# Fitting a minibinder to a thioredoxin-like protein

A tryptophan sits on a loop just ahead of the paired cysteines of our target, a thiol-disulfide isomerase-like thioredoxin from Sphingobacteriaceae. A helical minibinder of 64 residues is modelled against it and the surrounding surface.

Target sequence: MKKLSFILLFVAVSTGCFAQQVKPIKFSQLQNRYSSVNDTTYIINFWATWCAPCIKELPNFVQLQEQYRTDKLKVILVSMDFKSKLESSVQPFVKRNKIPLEVLLLDEKDQGAVIDEVDKSWSGALPGTLIINAKNDYRKFYERDFNFDELKDAYLLTKK

Starting binder: QDEDLEQALAFYRYFLEKYRRRGPDSAKFREQFSAFLKWFQEMAEYVLDSDEYNELLEEIRKLR

In silico complex, binder last:
């Protein structure tokens, strides 16, 4: 009877340690990271806590990273929430939903210039997803949400 | 608080100017700017309190 109680307590403590800390990032640092000449495919998802279709699709990005965990694939979630909302909205959302992916917040006062720098055809509407492998000269931007099969197909196009 | 209002205004000014370059009376400007205004309003109402949002609306009116 006491042995089961110790096991359950030990497991519960372990699960509380994996919430992601959301880090602010300047766009130049983000751009340098996904433009690195390595064999990693980056999937950069631009989202916000006020964006209902962004929130609905987030589990598909988690599932993609898990399904292809042995690939050179890095999914990064970039919040477009204003920096003032990091502690009040973004960090609590990431903790509450136990998001296991890396989450960054775009620390730029001029987000419009960033949107154009990511892709000049982007209207700024969320969600937006950049898929890029700089080593292989692959770059495609998607101004749309994804179900899992659509996201998977978009990723598999990078492997051609 | 004031930083959020300033950031929302900077965002509005950027896209106003971007789409105005299409010709402010063009169908393409009206279509693109209307799409922008919809999600901008959703964002601004979420981010700003009611006093800040009212001030945003007043500043936007001056930019017309």
């Amino acid at each position: 009877m006491k042995k089961l109680s110790f096991i359950l307590l030990f497991v519960a403590v372990s699960t509380g340690c994996f919430a992601q800390q959301v880090k602010p990032i300047k766009f130049s640092q983000l751009q340098n990271r996904y433009s690195s000449v390595n064999d990693t495919t980056y999937i950069i998802n631009f989202w916000a806590t006020w964006c209902a279709p962004c929130i609905k699709e987030l589990p598909n990005f988690v599932q993609l990273q898990e399904q292809y965990r042995t690939d050179k694939l890095k999914v990064i979630l970039v919040s477009m929430d204003f920096k003032s909302k990091l502690e009040s909205s973004v960090q609590p959302f990431v903790k509450r939903n136990k998001i296991p992916l890396e989450v960054l917040l775009l620390d730029e006062k001029d987000q419009g210039a960033v949107i154009d720098e990511v892709d000049k055809s982007w209207s700024g509407a969320l969600p937006g997803t950049l898929i890029i492998n700089a080593k292989n000269d692959y770059r495609k931007f998607y101004e749309r949400d994804f179900n899992f099969d659509e996201l998977k197909d978009a990723y598999l196009l990078t492997k051609k | 608080q004031d930083e959020d209002l300033e950031q929302a205004l900077a965002f509005y000014r950027y896209f106003l100017e971007k789409y105005r370059r299409r010709g402010p009376d063009s169908a393409k400007f009206r279509e693109q700017f209307s799409a922008f205004l919809k999600w901008f309003q959703e964002m601004a109402e979420y981010v700003l309190d009611s006093d800040e949002y009212n001030e945003l609306l007043e500043e936007i009116r001056k930019l017309r």

All structures and binding outcomes here are computed, not measured. Each mutant is built from the best design so far, the incumbent, and compared with it. Mutated residues always belong to the binder, and the residues they touch belong to the target.

## F11Y + K18F

In the first helix, Phe11 rests on target Gln111, Gly112 and Ile115, while Lys18 forms a salt bridge with Asp116 and a hydrogen bond to the Trp122 backbone. Does F11Y + K18F loosen the predicted hold?

Yes, it does. Tyr11 gains a hydrogen bond to the Gly124 backbone, and Phe18 lies along Ser121 to Ser123. A phenyl ring cannot replace lysine's polar interactions, which may explain the loss, although binder Arg21 now pairs with Asp116.

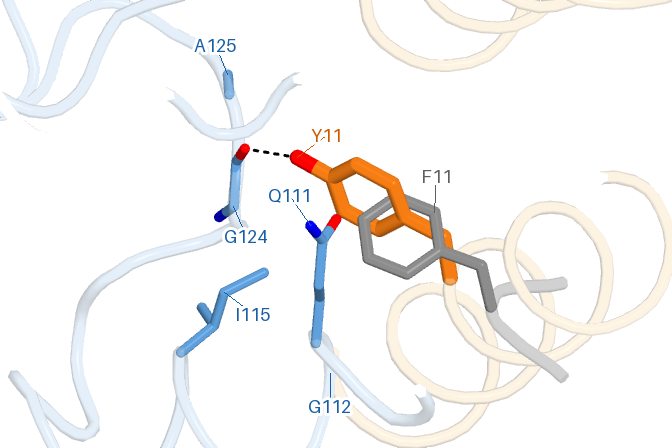
F11Y beside target Gln111, Ile115 and Gly124, with the old side chain gray, the new one orange and target residues blue. Dashes in these pictures mark polar contacts in a single prediction; the text goes by what most predictions agree on, which may be fewer bonds.

## E3Y + Q7M + F15Y

Also in the first helix, Glu3 has no steady contact, Gln7 touches Phe82 and Lys109 and bonds to the Glu108 backbone, and Phe15 meets Gly112, Ile115 and Ser123. Does E3Y + Q7M + F15Y give the target a stronger partner?

No, a weaker one is predicted. Tyr3 reaches Ser84, and Tyr15 bonds to the backbone of Ser123 and Gly124. Met7 keeps the packing but loses the hydrogen bond, possibly outweighing those gains.

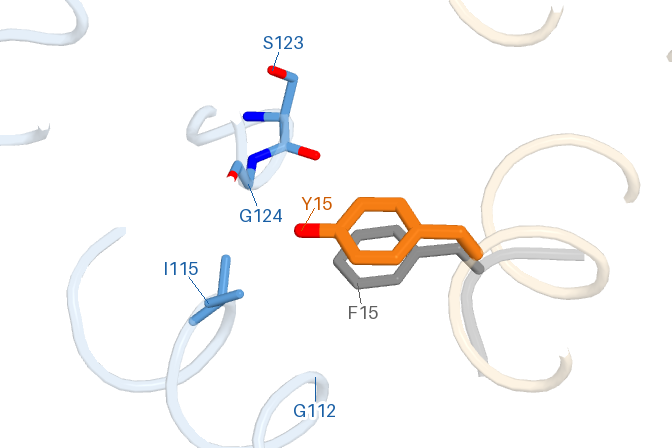
F15Y with target Ile115, Ser123 and Gly124.

## Y14F + Q32T

Tyr14 lies against Gly112, Ala113 and Asp116 on a target helix, hydrogen bonding to the aspartate. Gln32, in the binder's second helix, has no lasting contact. Does Y14F + Q32T improve predicted binding?

Yes, and this mutant becomes the incumbent. The binder shifts, with Phe14 settling on Gly112 and Ile115. Thr32 nestles against Trp50, Ala125 and Leu126 and bonds to the Leu126 backbone. Threonine's methyl and hydroxyl plausibly suit this mix of greasy side chains and exposed backbone, but either mutation could drive the gain.

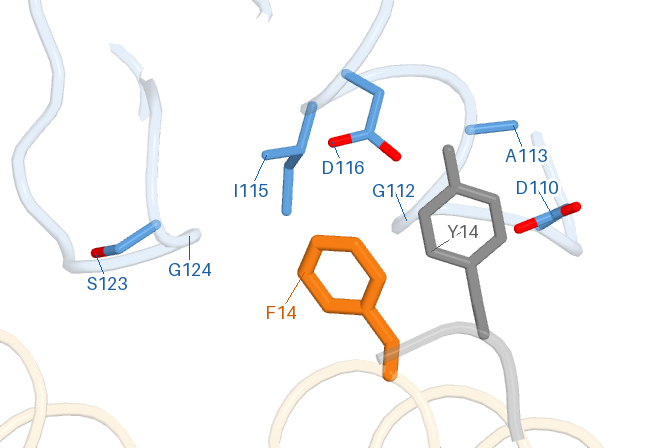
Y14F with target Gly112, Ile115 and Asp116.

## K18L + S26V + F29L

Lys18 still engages Asp116 and Trp122, Ser26 grazes Glu143 from a binder loop, and Phe29 in the second helix leans on Ser123. Does K18L + S26V + F29L weaken the modelled grip?

Yes, severely, and no reliable bound arrangement emerges. Losing the positive charge opposite Asp116 is a likely contributor.

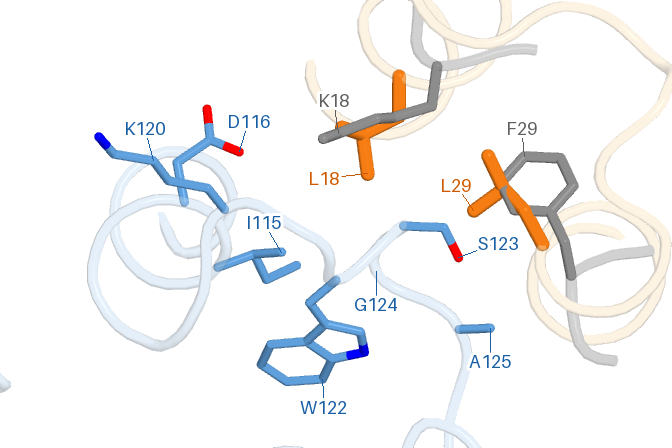
K18L and F29L near target Asp116, Trp122 and Ser123.

## F29L + M43Y

Phe29 touches Ser123, while Met43, further along the second helix, only brushes Lys85. Does F29L + M43Y make a stronger partner?

No, the prediction is weaker. Leu29 keeps the Ser123 contact, and Tyr43 merely skims Ser84 and Lys85. Binder Glu3 and Asp4 lose their salt bridges to target Lys109 and Lys85, but the contacts offer no clear cause.

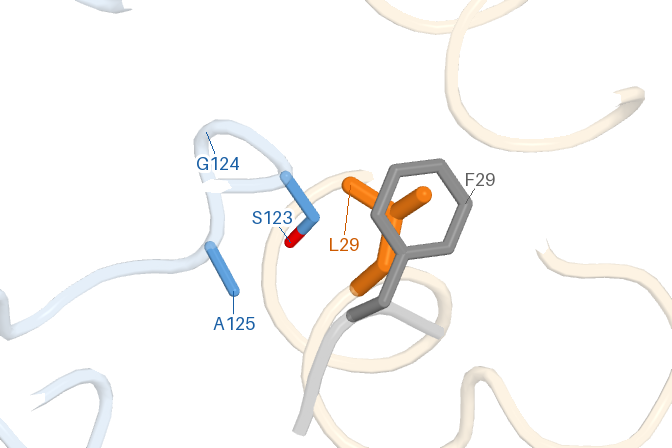
F29L with target Ser123, Gly124 and Ala125.

## K28R + W39Y

In the second helix, Lys28 pairs with Asp145, and Trp39 packs against Trp50, Phe82 and Lys85. Does K28R + W39Y improve computed binding?

No, it is roughly neutral, so the incumbent stays. Arg28 keeps the salt bridge and reaches Pro53 and Ala125. Tyr39 retains both aromatic neighbours and bonds to Asp81 and the Phe82 backbone. Preserving the charge and an aromatic ring probably preserves the essentials.

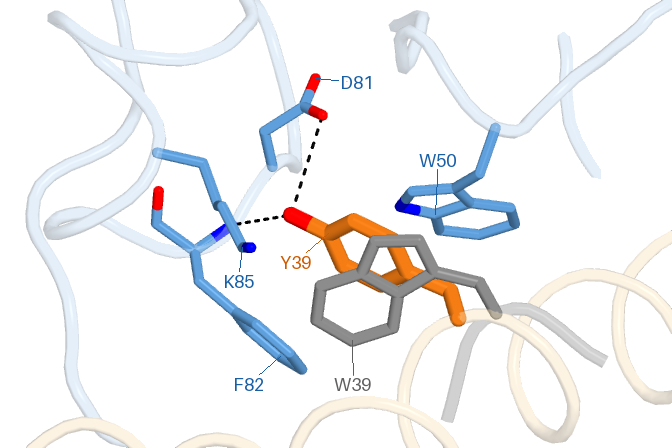
W39Y with target Trp50, Asp81, Phe82 and Lys85.

## W39Y + N54R

Trp39 sits against Trp50, Phe82 and Lys85, whereas Asn54 in the third helix makes no steady contact. Does W39Y + N54R reduce the predicted hold?

Yes, the hold slips. Tyr39 keeps those neighbours and bonds to the Phe82 backbone, this time without bonding to Asp81. Arg54 stays off the target, so any effect it has is presumably indirect.

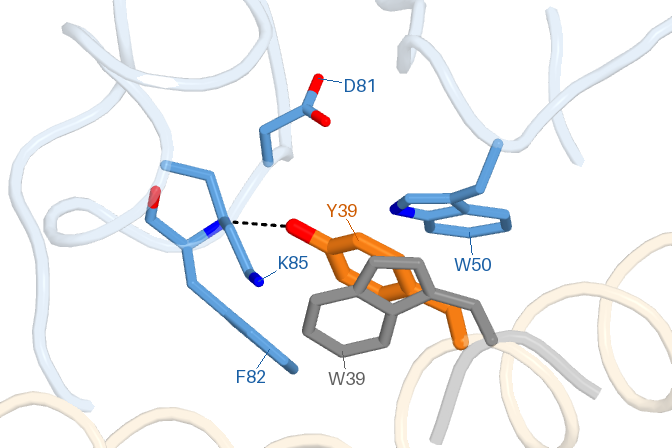
W39Y beside target Trp50, Phe82 and Lys85.

## W39Y + L57M

Here the same tryptophan changes alongside Leu57, another third-helix residue with no steady contact. Is W39Y + L57M a stronger partner?

No, it is predicted to be about equivalent and is not kept. Tyr39 again meets Trp50 and Phe82 and bonds to Asp81, while Met57 stays clear. Tyrosine seems a workable substitute with no evident advantage.

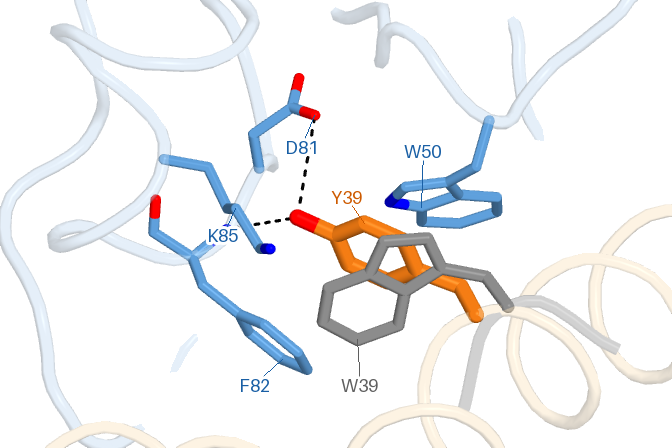
W39Y among target Trp50, Asp81 and Phe82.

## E3S + A35P + F36H

Glu3 pairs with Lys109, and Ala35 and Phe36 in the second helix both rest on Trp50. Does E3S + A35P + F36H improve modelled binding?

No, it makes it far worse. The binder shifts, Ser3 and Pro35 make no steady contact, and His36 moves to Ser123. Proline tends to disrupt helices and histidine is more polar than phenylalanine, so both may undermine the packing on Trp50.

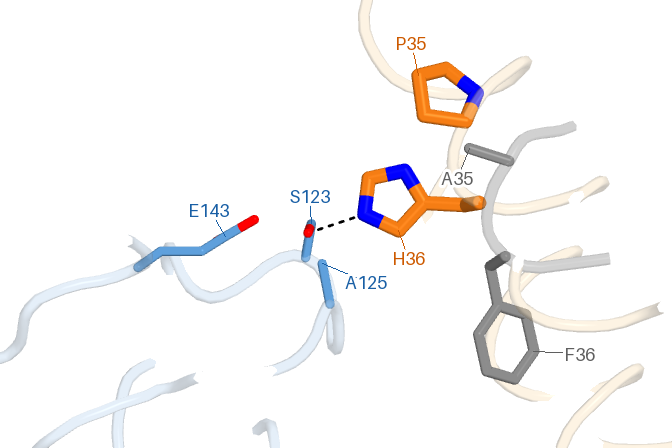
F36H and A35P near target Ser123, Ala125 and Glu143, with the old binder laid onto the new pose.

## A35V + W39L

Ala35 and Trp39 share Trp50, with Trp39 also reaching Phe82 and Lys85. Does A35V + W39L loosen the predicted hold?

Yes, drastically, and the binder cannot be placed with confidence. Leucine lacks a broad aromatic face, and branched valine may fit poorly where alanine sat.

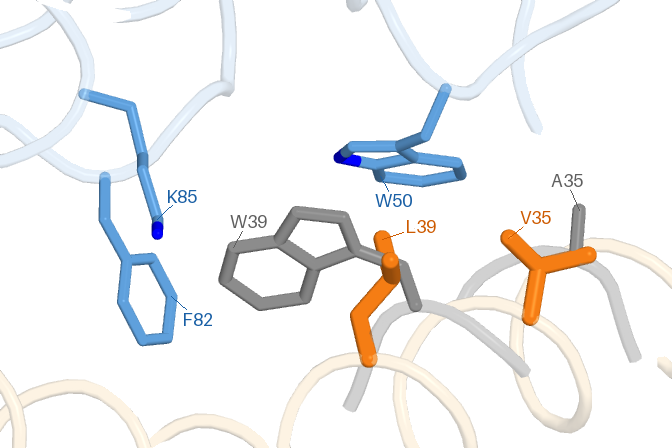
W39L and A35V with target Trp50, Phe82 and Lys85.

## F14S + K18E + K28M

Phe14 covers Gly112 and Ile115, while Lys18 and Lys28 pair with Asp116 and Asp145. Does F14S + K18E + K28M yield a stronger partner?

No, a far weaker one is predicted, with no dependable pose. Each change could hurt: serine removes hydrophobic bulk, glutamate would repel Asp116, and methionine cannot form a salt bridge.

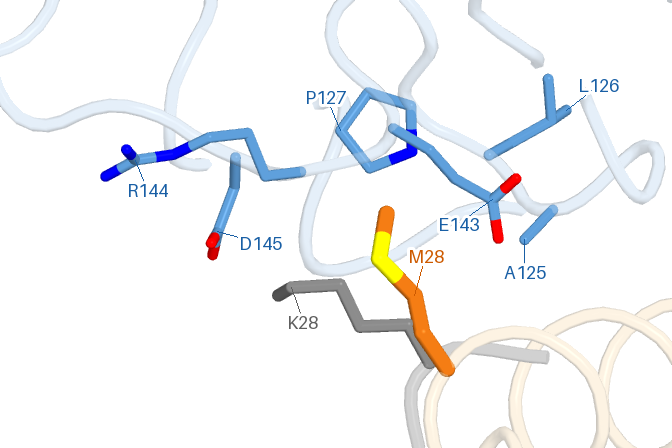
K28M near target Glu143, Arg144 and Asp145.

## D4K + F36D

Near the start of the first helix, Asp4 touches Phe82, bonds to Ser84 and pairs with Lys85. Phe36 lies on Trp50. Does D4K + F36D help predicted binding?

No, it is much worse, and the placement becomes uncertain. Lys4 would face a like charge, while Asp36 would bring a carboxylate to a hydrophobic surface.

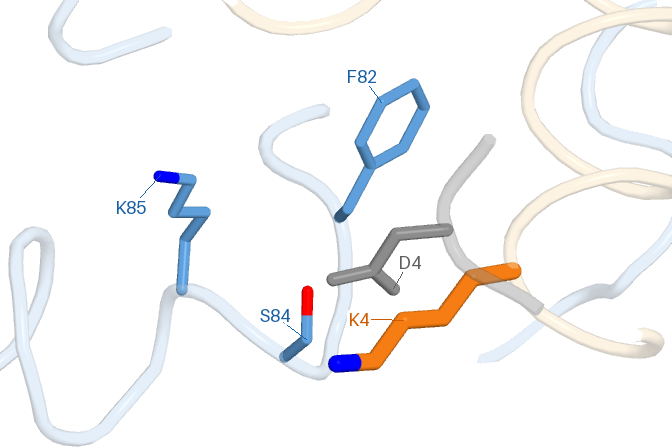
D4K with target Phe82, Ser84 and Lys85.

## Q7W + F11M + K18Y

Gln7 meets Phe82, Glu108 and Lys109, Phe11 touches Gln111 and Ile115, and Lys18 holds Asp116 and Trp122. Does Q7W + F11M + K18Y weaken the computed grip?

Yes, greatly, leaving no trustworthy complex. Position 18 again loses its charge, though a bulky Trp7 or the missing ring at 11 could also be responsible.

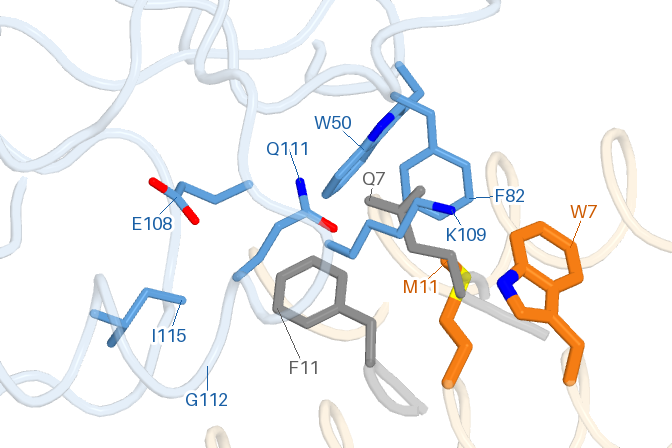
Q7W and F11M near target Phe82, Lys109, Gln111 and Ile115, with the mutant laid onto the earlier design's pose.

## R13K + K28R + F29L

Arg13 in the first helix has no steady contact, Lys28 pairs with Asp145, and Phe29 touches Ser123. Does R13K + K28R + F29L give the target a stronger partner?

Yes, a stronger one is predicted, and it takes over as incumbent. Lys13 stays off the target and Leu29 keeps Ser123. Arg28 retains the salt bridge and lies against Arg144. Elsewhere, binder Arg22 engages Ser121 and Ser123, and binder Phe36 reaches Phe82. Both K28R and F29L appeared earlier without a gain, so the benefit may depend on the combination.

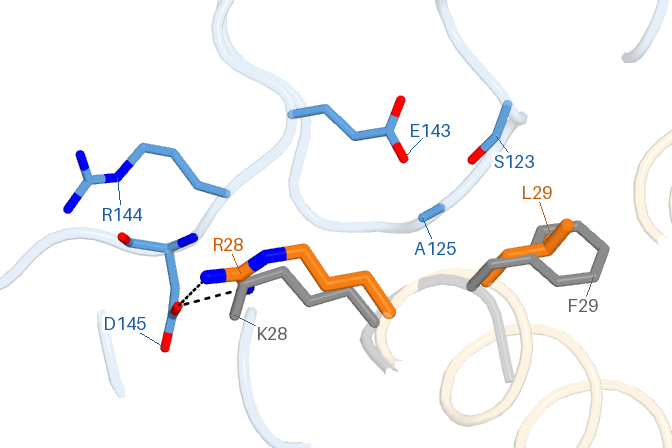
K28R and F29L with target Ser123, Arg144 and Asp145.

## K18T + L29H + F36M

Lys18 engages Asp116, Trp122 and Ser123, Leu29 touches Ser123, and Phe36 spans Trp50 and Phe82. Does K18T + L29H + F36M improve predicted binding?

No, it falls sharply. The pose changes, Thr18 and His29 lose steady contact, and Met36 ends up at Ser123. Losing both the salt bridge and aromatic packing probably matters.

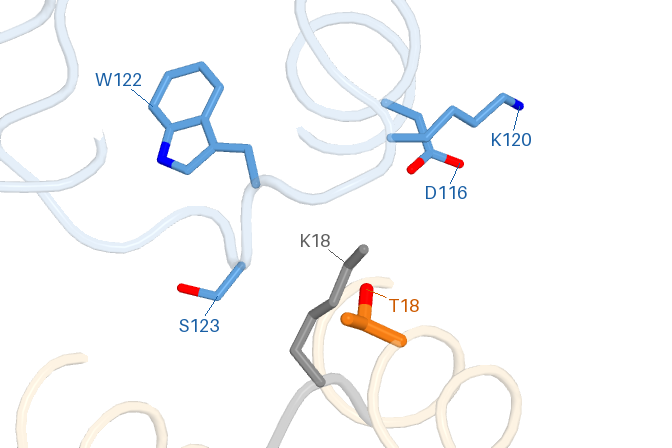
K18T near target Asp116, Trp122 and Ser123.

## F15M + A35V

Phe15 rests on Gly124, and Ala35 on Trp50. Does F15M + A35V reduce the modelled hold?

Yes, by a large margin, although both new residues keep those partners. Binder Phe36 loses Phe82, and binder Arg28 loses Arg144. Valine may hold the helix slightly off Trp50, or methionine may cover the glycine less well than a flat ring.

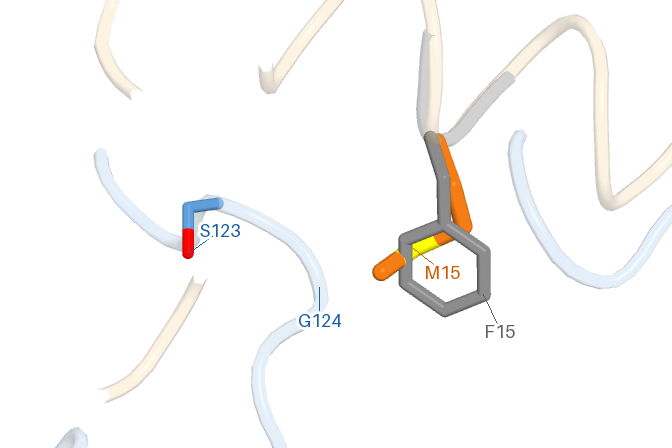
F15M with target Ser123 and Gly124.

## F14Y + R28E

Phe14 lies on Gly112 and Ile115, while Arg28 engages Arg144 and Asp145. Is F14Y + R28E a stronger partner?

No, it is predicted to be far weaker. Tyr14 keeps its packing and regains the hydrogen bond to Asp116, but Glu28 only grazes Ala125. Reversing the charge opposite Asp145 is the likelier cause, though the restored tyrosine may contribute.

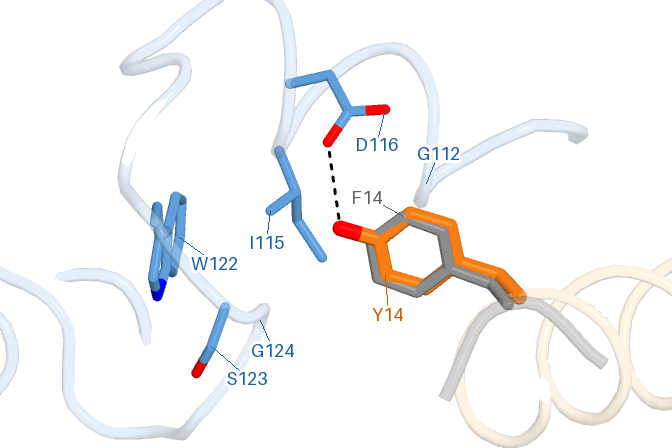
F14Y with target Gly112, Ile115 and Asp116.

## A8G + K18R

Ala8 in the first helix touches Phe82, and Lys18 engages Asp116, Trp122 and Ser123. Does A8G + K18R improve predicted binding?

Yes, and both mutations are kept. Gly8 hardly touches Phe82, Arg18 preserves the salt bridge and the bond to the Trp122 backbone, and binder Phe14 now reaches Gly124. Arginine's broad, charged head may serve both polar partners better, or glycine may let the helix settle closer.

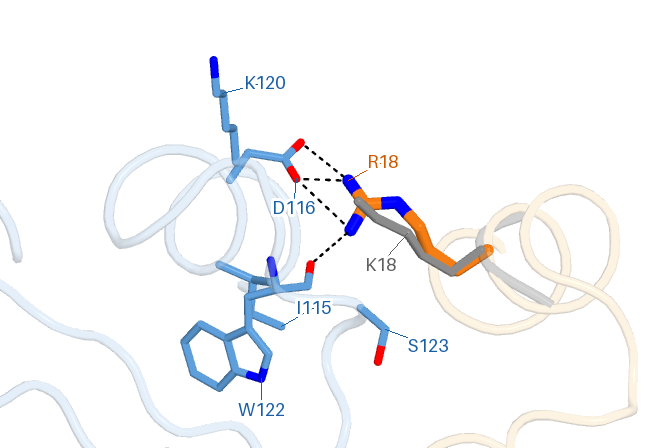
K18R with target Asp116, Trp122 and Ser123.

## The resulting design

The best design carries A8G + R13K + Y14F + K18R + K28R + F29L + Q32T. It is predicted to bind far better than the starting binder, with a confidently modelled interface.

Final binder: QDEDLEQGLAFYKFFLERYRRRGPDSARLRETFSAFLKWFQEMAEYVLDSDEYNELLEEIRKLR

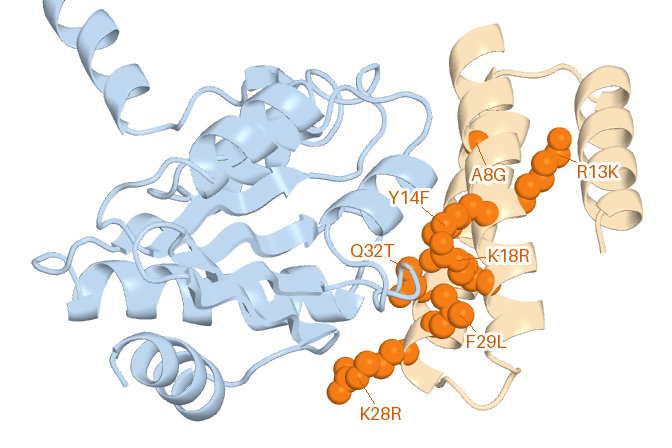
The final complex, with the target pale blue, the binder pale orange and side chains that differ from the start as orange spheres.

## What this target wants

Since mutations always come in groups, these preferences are inferences. The predictions favor hydrophobic cover for target Trp50 and Phe82: phenylalanine at binder position 36, tryptophan or perhaps tyrosine at 39, and a small alanine at 35. Threonine at 32 adds packing and a hydrogen bond to the Leu126 backbone.

Along the first helix, they favor phenylalanines at 11, 14 and 15 over target Gln111, Gly112, Ile115 and Gly124. Binder Asp4 and Gln7 supply hydrogen bonds beside target Phe82, while binder Arg22 and Leu29 meet the loop around target Ser123.

They also favor positive side chains at 18 and 28, opposite target Asp116 and Asp145, with arginine at both in the best design. Avoid removing or reversing those charges, putting valine or proline at 35, or giving up the phenyl ring at 36 or an aromatic at 39: every mutant that does so is predicted to bind worse.